Q: The target is a DUF551 domain-containing protein from Hallerella succinigenes: MKHETRNIADLSRIPTCSEFARLKQELESLRAKLPKWHRCDEPDDDGFVDLPPESGCYFAQYETTWADGVTKSYCDSLEFDEDACDWPQLTNHCRVIQWCENPTPPEE

The starting binder is an antibody Fv, numbered sequentially along each chain: VH: QVQLQQSGPELVRPGVSVKISCKGSGYNVLYTGIHWVKQSHAESLEWIGVIEFYNGTANYNQKFKDKATMTVDISSSTAYLELARLTSEDSAIYYCARLDFKIRGMAYWGQGTLVTVSS VL: DIVMTQTPKFLLVSAGDKVTITCKASQSIDDLLTWYQQKPGQSPKLLIYYASNRHTGVPDRFTGSGYGTDFTFTISTVQAEDLAVYFCQQRYTLPRTFGGGTKVEIK

Backbone model:
Amino acid sequence: MKHETRNIADLSRIPTCSEFARLKQELESLRAKLPKWHRCDEPDDDGFVDLPPESGCYFAQYETTWADGVTKSYCDSLEFDEDACDWPQLTNHCRVIQWCENPTPPEE
Amino acid sequence: QVQLQQSGPELVRPGVSVKISCKGSGYNVLYTGIHWVKQSHAESLEWIGVIEFYNGTANYNQKFKDKATMTVDISSSTAYLELARLTSEDSAIYYCARLDFKIRGMAYWGQGTLVTVSS
Amino acid sequence: DIVMTQTPKFLLVSAGDKVTITCKASQSIDDLLTWYQQKPGQSPKLLIYYASNRHTGVPDRFTGSGYGTDFTFTISTVQAEDLAVYFCQQRYTLPRTFGGGTKVEIK
Repeated sequence: MKHETRNIADLSRIPTCSEFARLKQELESLRAKLPKWHRCDEPDDDGFVDLPPESGCYFAQYETTWADGVTKSYCDSLEFDEDACDWPQLTNHCRVIQWCENPTPPEE
Repeated sequence: QVQLQQSGPELVRPGVSVKISCKGSGYNVLYTGIHWVKQSHAESLEWIGVIEFYNGTANYNQKFKDKATMTVDISSSTAYLELARLTSEDSAIYYCARLDFKIRGMAYWGQGTLVTVSS
Repeated sequence: DIVMTQTPKFLLVSAGDKVTITCKASQSIDDLLTWYQQKPGQSPKLLIYYASNRHTGVPDRFTGSGYGTDFTFTISTVQAEDLAVYFCQQRYTLPRTFGGGTKVEIK
């Protein structure tokens, strides 16, 4: 049997077993390219959280508690200072929940 | 510079409680823990436990579970050790300490707090 | 609890002597052993981590070795300023435990 050309917008068709295996493999490949997030809310047995190993710029999710008691979450590229164990761009009312390394720039 | 500053010496009678403080400066206390160590004699160091600021969660040495209570206050960057129902065996120097992140040894120590329980 | 047995308890030596201190763990702790120095009236100071690595600023005369249960700390040429009590500590499991200490005095 010859392969049929697929339109990406045509979701009414049921994929063949071969097409399903290919889509699963492609999904696993895309998952492997995602950054790995490190949680700060799971301290180890010594009370340390998972911090960046060295100073630098990282993507971070952080939260801020506002004066009305509402807590909001934000994501940004933040500098980490390993000597201070801190994110100097954040105020004292913020805390980092998790962070990941910057992605490798694409090939061009 | 990382510094740990402890509260001053305590002279107390048996049966009372004391609360020792340890204030961290030169780093953000939120992402690290504070360890507490008892020194009864020059050749005796005992680990009491560790408390972390992010969640306020503690790991205690079972020997001290009924004696010691560790707490933290993020806004003042201060960890506390409370010792209950003191006896002469609780007379000691109590240190707070912080691990270095990379080497995971106690690289930063407070100056110590002498607790003397007089009969 | 992991028992750390430290020997000897006391050493009286002359300046320039070699000092050797042994620490034995009651079970394997891999290389998760730390050595501390405590001079009279001072807080403990970290000297050696992961059994053999010198902390920043620690002189070359201080060395550590070992893996598993048997660990050795050495001062190759002891100085007058090395008068202290020395402690090993394991960080393999909770609770953290220290050796009984070795008091080093200089003649």

Where do they meet?

A: Mainly along the target's acidic loop from C40 to P53, with further contacts around A84 to W87 and on the strand bearing R95 and V96. VH supplies most of the interface, while VL reaches target D45 and D46. All structures and effects on binding here are computed, reflecting a prediction model's assessment of the interface rather than measurement.

Q: What does VH F101R do?

A: Predicted affinity rises, and this design becomes the baseline. In CDR-H3, phenylalanine lies against target F48, L51 and P53. Arginine keeps the first two contacts and hydrogen-bonds to the backbone of target P52. Its long stem probably preserves packing while its charged tip suits the acidic surroundings.

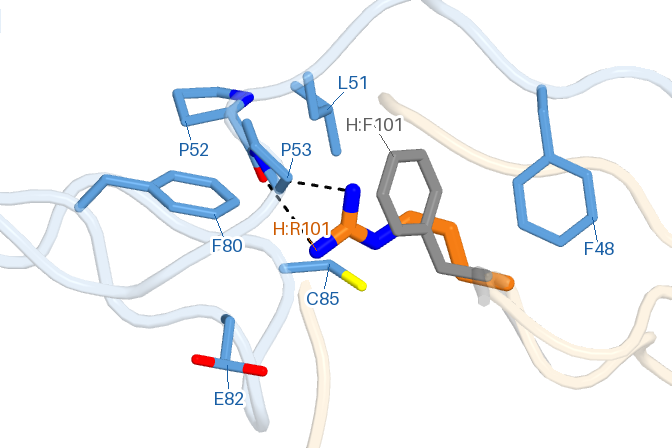
VH F101R near target F48, L51, P52 and P53, with the old side chain gray, the new one orange and target residues blue. In every panel, a dashed line is a polar contact in that particular model; some don't hold up in repeat predictions, and the text doesn't count them.

Q: And VH G26E?

A: It is predicted to be neutral, so the baseline stays. Glycine only grazes target A84, and glutamate only grazes target D83 and A84, suggesting that this CDR-H1 position is peripheral.

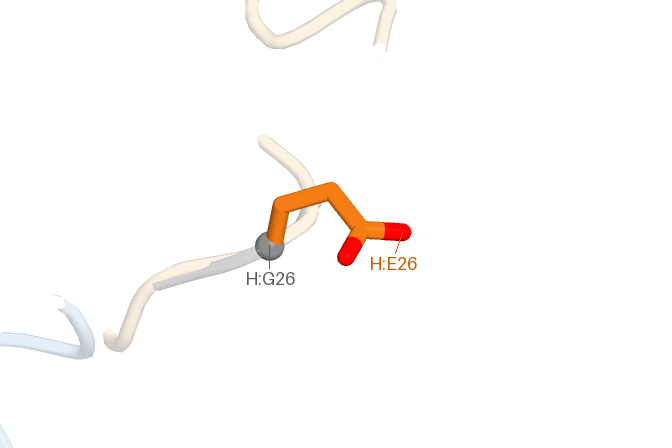
VH G26E, with no target residue close enough to be drawn.

Q: What about VH N28K/Y54V/D100R?

A: It underperforms badly in silico. VH K28 and R100 form salt bridges with target D86 and D83, respectively, but VH N28's backbone hydrogen bond to target A84 disappears. In CDR-H2, valine gives up tyrosine's packing against target C40, D41 and R95 and its hydrogen bonds to R95 and V96. The new charge pairs apparently cannot compensate.

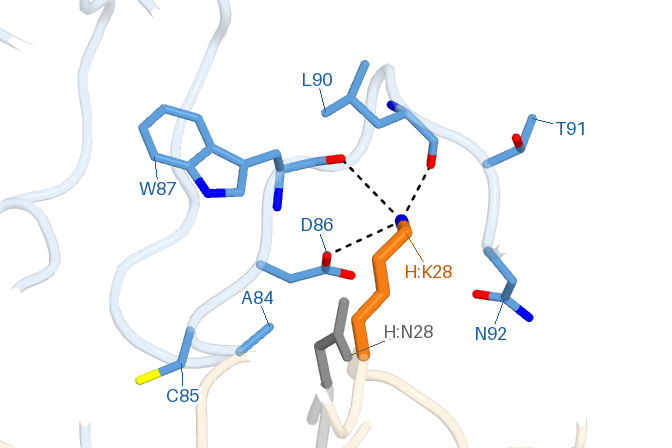
VH N28K beside target A84, D86, L90 and T91.

Q: How does VH N28L/N59T/R101F fare?

A: It is inferior by the score. VH L28 loses asparagine's hydrogen bonds to target A84 and D86, and VH T59 loses the one to target D45. Phenylalanine at VH 101 still packs but cannot bond to target P52. That reversal of the earlier gain probably contributes.

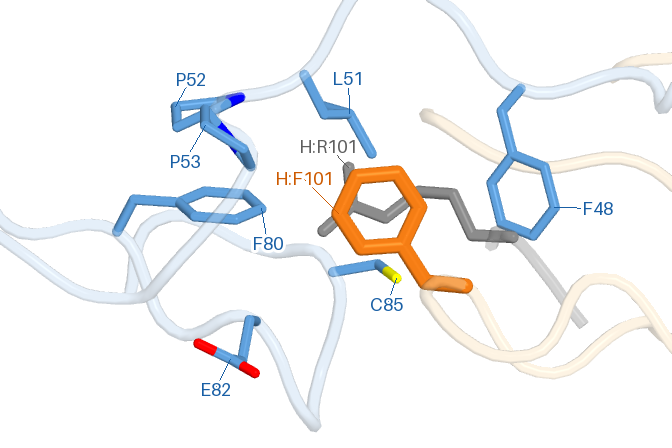
VH R101F among target F48, L51, P52 and C85.

Q: What happens with VH T32V/E52D/G56R?

A: The combination is predicted to be tolerated, with no real gain, and is not kept. VH V32 retains target F48 and adds C85, while the shorter VH D52 keeps target P43 but loses G47. Neither residue at VH 56 makes steady contact.

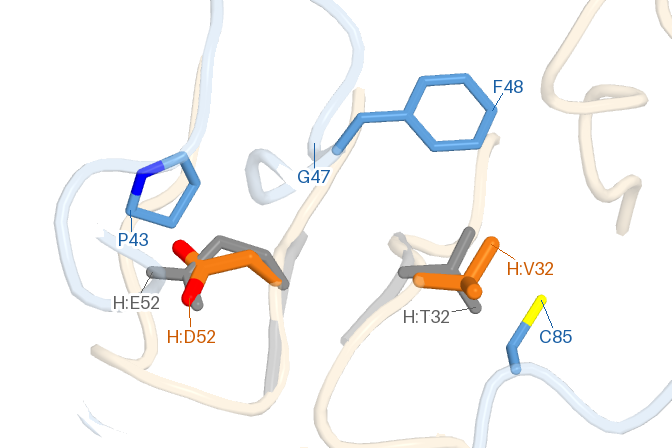
VH T32V/E52D near target P43, G47, F48 and C85.

Q: And VH G26L/Y31N/Y54F?

A: This is predicted to be severely damaging. In the baseline, VH Y31 rests against target V49, L51, W87 and V96, and both tyrosines hydrogen-bond to the V96 backbone. Asparagine lacks the ring and phenylalanine the hydroxyl, which may matter, but the complex is too uncertain to show new contacts.

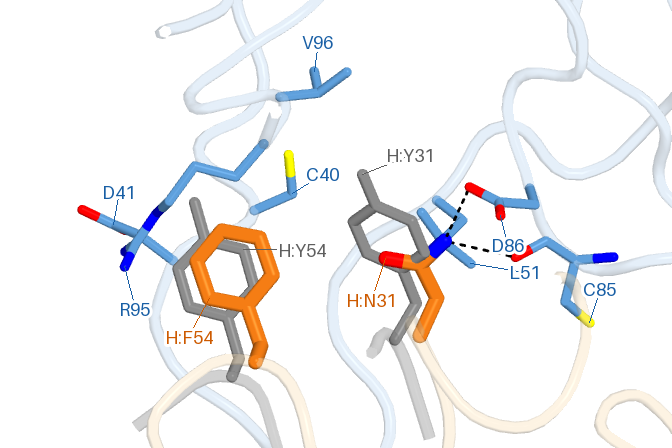
VH Y31N/Y54F with target C40, D41, L51, R95 and V96.

Q: What does VH Y27S/Y31M/N59E do?

A: Predicted affinity falls sharply, and the binder shifts position. VH S27 loses target A84, and VH M31 lies against target L51 and F80, leaving tyrosine's place by W87 and V96. VH E59 loses the bond to target D45, possibly through charge repulsion. VH N28's hydrogen bonds vanish too.

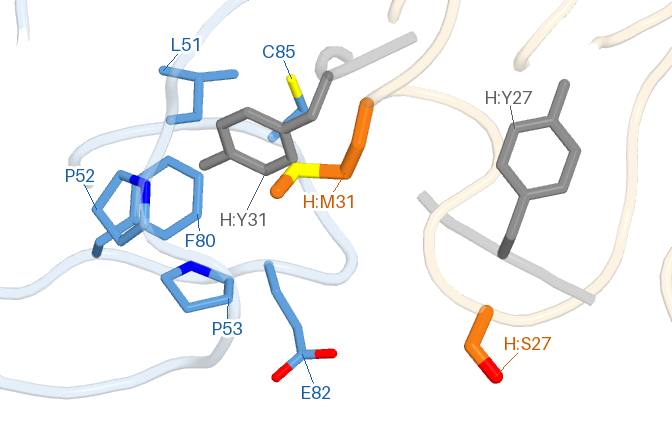
VH Y31M/Y27S near target L51, F80 and C85, with the old binder overlaid on the new pose.

Q: What about VH E52F/I103T with VL L94G?

A: It outperforms the baseline in silico and replaces it. Glutamate at VH 52 touches target P43 and G47, whereas phenylalanine spreads across C40, D41, P43 and V49. Trading a negative charge for a ring plausibly suits this acidic loop's nonpolar patch, though no swap is isolated. VH 103 makes no steady contact either way, and VL G94 gives up packing on target D45.

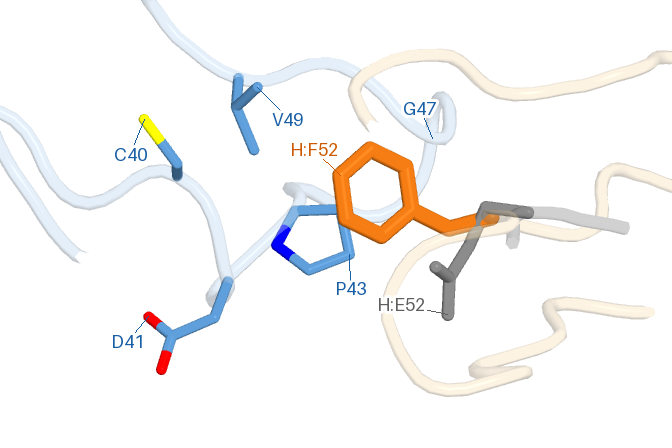
VH E52F against target C40, D41, P43 and V49.

Q: How does VH Y27R/G33Y/F52M compare?

A: It is far inferior by the score. No reliable arrangement emerges, so contacts cannot explain the drop. The swaps remove rings that meet target A84 and the patch around P43, and they add bulk at VH 33, where glycine sits beside target G47.

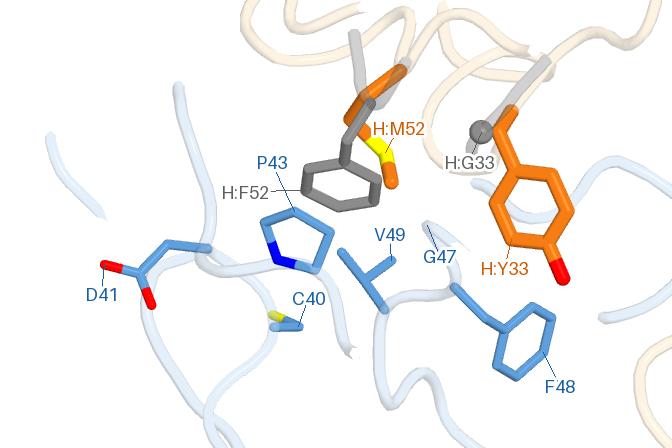
VH F52M/G33Y near target C40, P43, G47 and V49.

Q: And VH G33L/L99I/R101K?

A: These swaps are predicted to be strongly deleterious. VH L33 presses against target P43 and G47 while nearby VH H35 loses its hold on target D46, hinting at crowding. VH 99 remains marginal. VH K101 keeps target F48 and bonds to the P53 backbone, but lacks arginine's packing on L51 and C85.

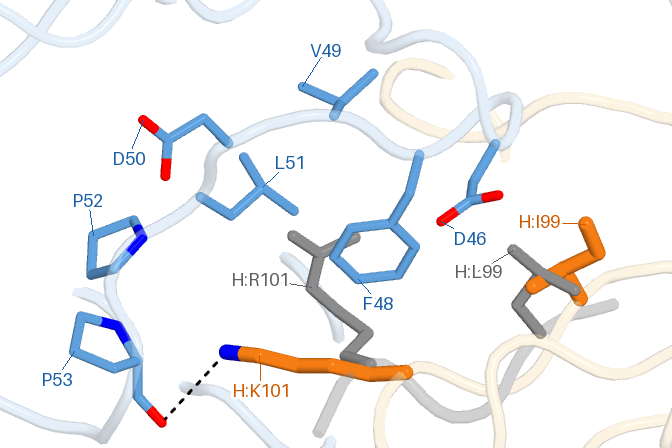
VH R101K/L99I near target D46, F48, L51 and P53.

Q: What happens with VH Y54N/R101Y and VL R96K?

A: Predicted affinity falls steeply. VH N54 hydrogen-bonds to target R95 but loses tyrosine's packing and its bond to target V96. VH Y101 keeps target L51 and C85 and bonds to the P52 backbone, yet loses F48 and the positive charge. At VL 96, the salt bridge moves from target D46 to D45. Any of these could contribute.

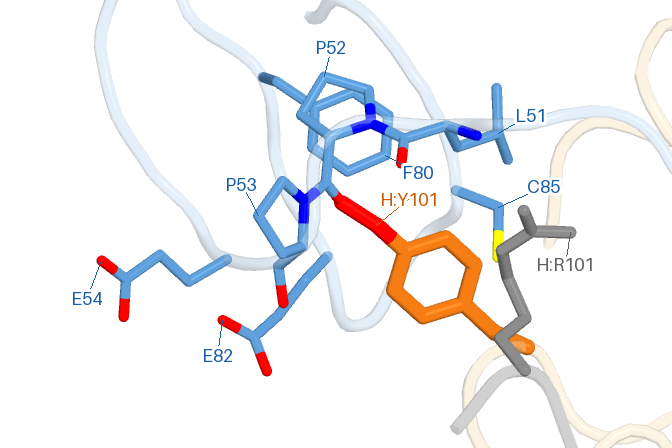
VH R101Y beside target L51, P52 and C85.

Q: What about VH Y31F/Y54L/N59L?

A: The design underperforms heavily in silico. All three replacements have side chains unable to hydrogen-bond, so the baseline's links to the backbone of target V96 and D45 are likely casualties. That remains an inference, because the binder cannot be placed reliably.

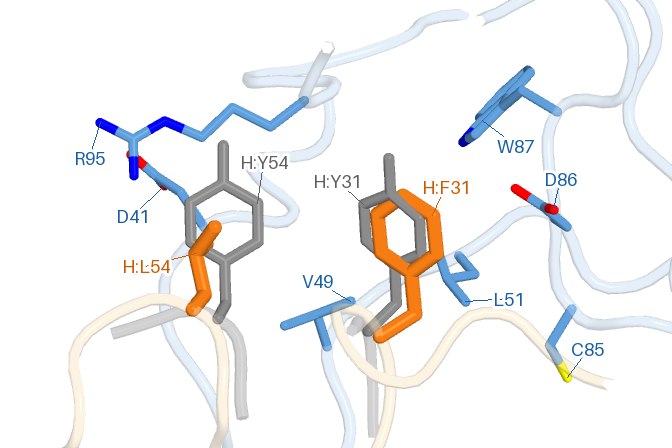
VH Y31F/Y54L near target D41, L51, W87 and R95.

Q: And VH L30I/N59Q with VL R91Y?

A: It is predicted to be damaging. VH I30 meets target R95 just as leucine does. The longer VH Q59 still touches target D45 but loses the backbone hydrogen bond, and VL Y91 gives up arginine's slight contact with target D46. The lost bond and charge are plausible causes.

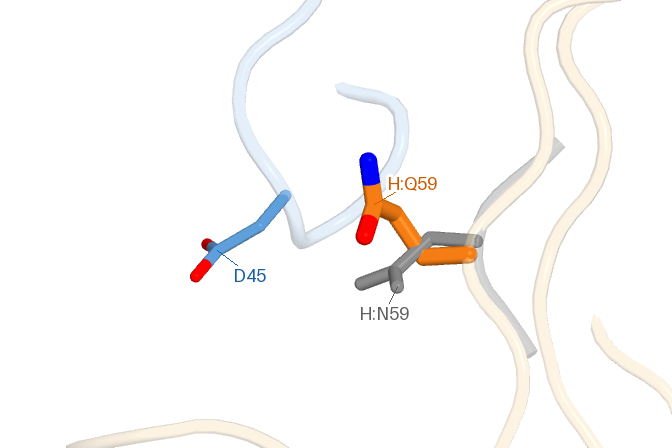
VH N59Q beside target D45.

Q: What does VH T32F/I34M/G56R do?

A: It is predicted to be advantageous and becomes the baseline. Threonine at VH 32 only brushes target G47, while phenylalanine packs against L51 and C85. VH G33 also regains a backbone hydrogen bond with target G47, present in the starting design. VH 34 and 56 make no steady contact before or after, so the ring is the likeliest contributor, although it is not tested alone.

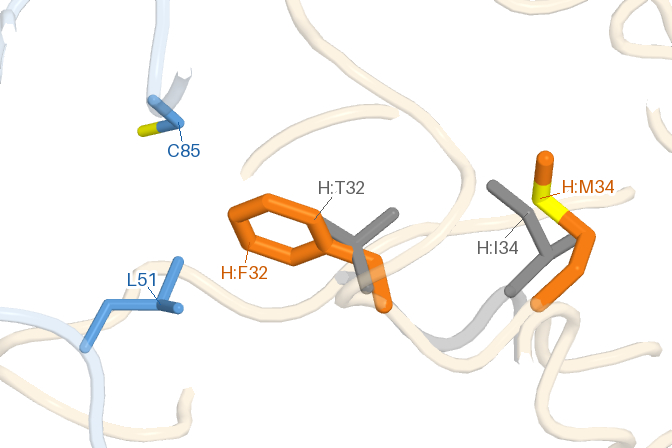
VH T32F/I34M with target L51 and C85.

Q: How does VH N28D/F32W/V50F fare?

A: It is markedly inferior by the score. VH D28 loses the hydrogen bonds to target A84 and D86, perhaps repelled by the latter. VH W32 trades target L51 for F48. VH F50 adds target D45 to valine's contacts with D46 and G47, but VH N59 loses its bond to that same D45, possibly displaced by the ring.

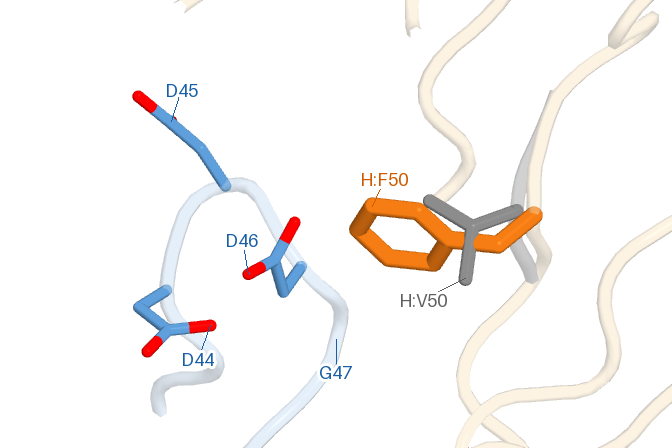
VH V50F next to target D45, D46 and G47.

Q: And VH F32I/F52D/R56L?

A: Predicted affinity falls a long way, so the baseline stands. VH I32 keeps target C85 but loses L51, and VH D52 keeps target P43 but loses C40 and V49. VH 56 still makes no steady contact. Aspartate at VH 52 was tolerated in a design replacing glutamate, so the cost here probably reflects losing the rings.

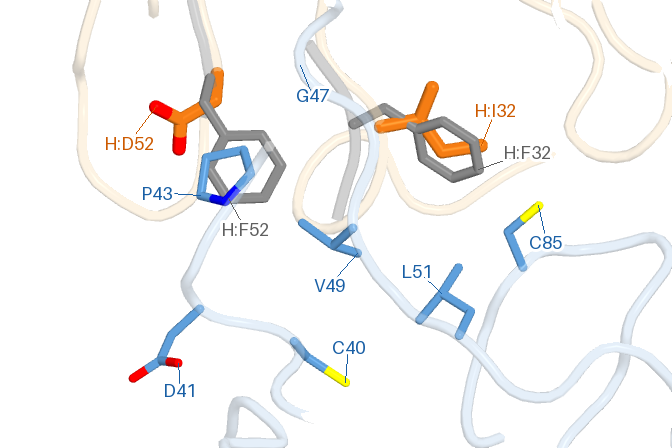
VH F32I/F52D near target C40, P43, V49, L51 and C85.

Q: Which design is best overall?

A: The one carrying VH T32F/I34M/E52F/G56R/F101R/I103T and VL L94G. It is far superior to the start by the score, with a confidently predicted interface: VH: QVQLQQSGPELVRPGVSVKISCKGSGYNVLYFGMHWVKQSHAESLEWIGVIFFYNRTANYNQKFKDKATMTVDISSSTAYLELARLTSEDSAIYYCARLDRKTRGMAYWGQGTLVTVSS VL: DIVMTQTPKFLLVSAGDKVTITCKASQSIDDLLTWYQQKPGQSPKLLIYYASNRHTGVPDRFTGSGYGTDFTFTISTVQAEDLAVYFCQQRYTGPRTFGGGTKVEIK

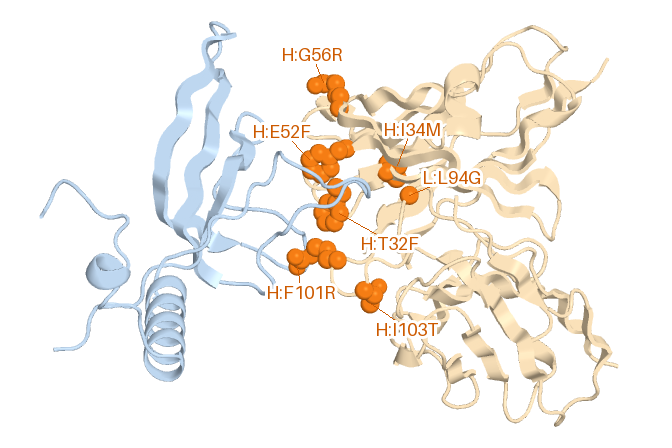
The whole final complex, with the target pale blue, the binder pale orange and side chains that differ from the start as orange spheres.

Q: What does this target want from a binder?

A: The predictions favor aromatic rings on its nonpolar patches, with hydrogen bonds to its exposed backbone. VH Y31 and Y54 supply both around target C40, R95 and V96. Phenylalanine suits VH 32, against target L51 and C85, and VH 52, against target C40, P43 and V49. Arginine at VH 101 combines packing with backbone bonding around target L51 and P52, and is the only gain traced to a single swap.

Around these, the best design keeps asparagine at VH 28 for target A84 and D86, asparagine at VH 59 for target D45, and glycine at VH 33 beside target G47. VH R104 pairs with target D44 and D46, and VH H35 and VL R96 also engage D46.

The predictions argue against replacing either tyrosine or those asparagines, adding bulk at VH 33 or 50, and losing the rings at VH 32 and 52, though these warnings all come from combined swaps. Even on this acidic surface, extra salt bridges do not appear to make up for lost packing and hydrogen bonds.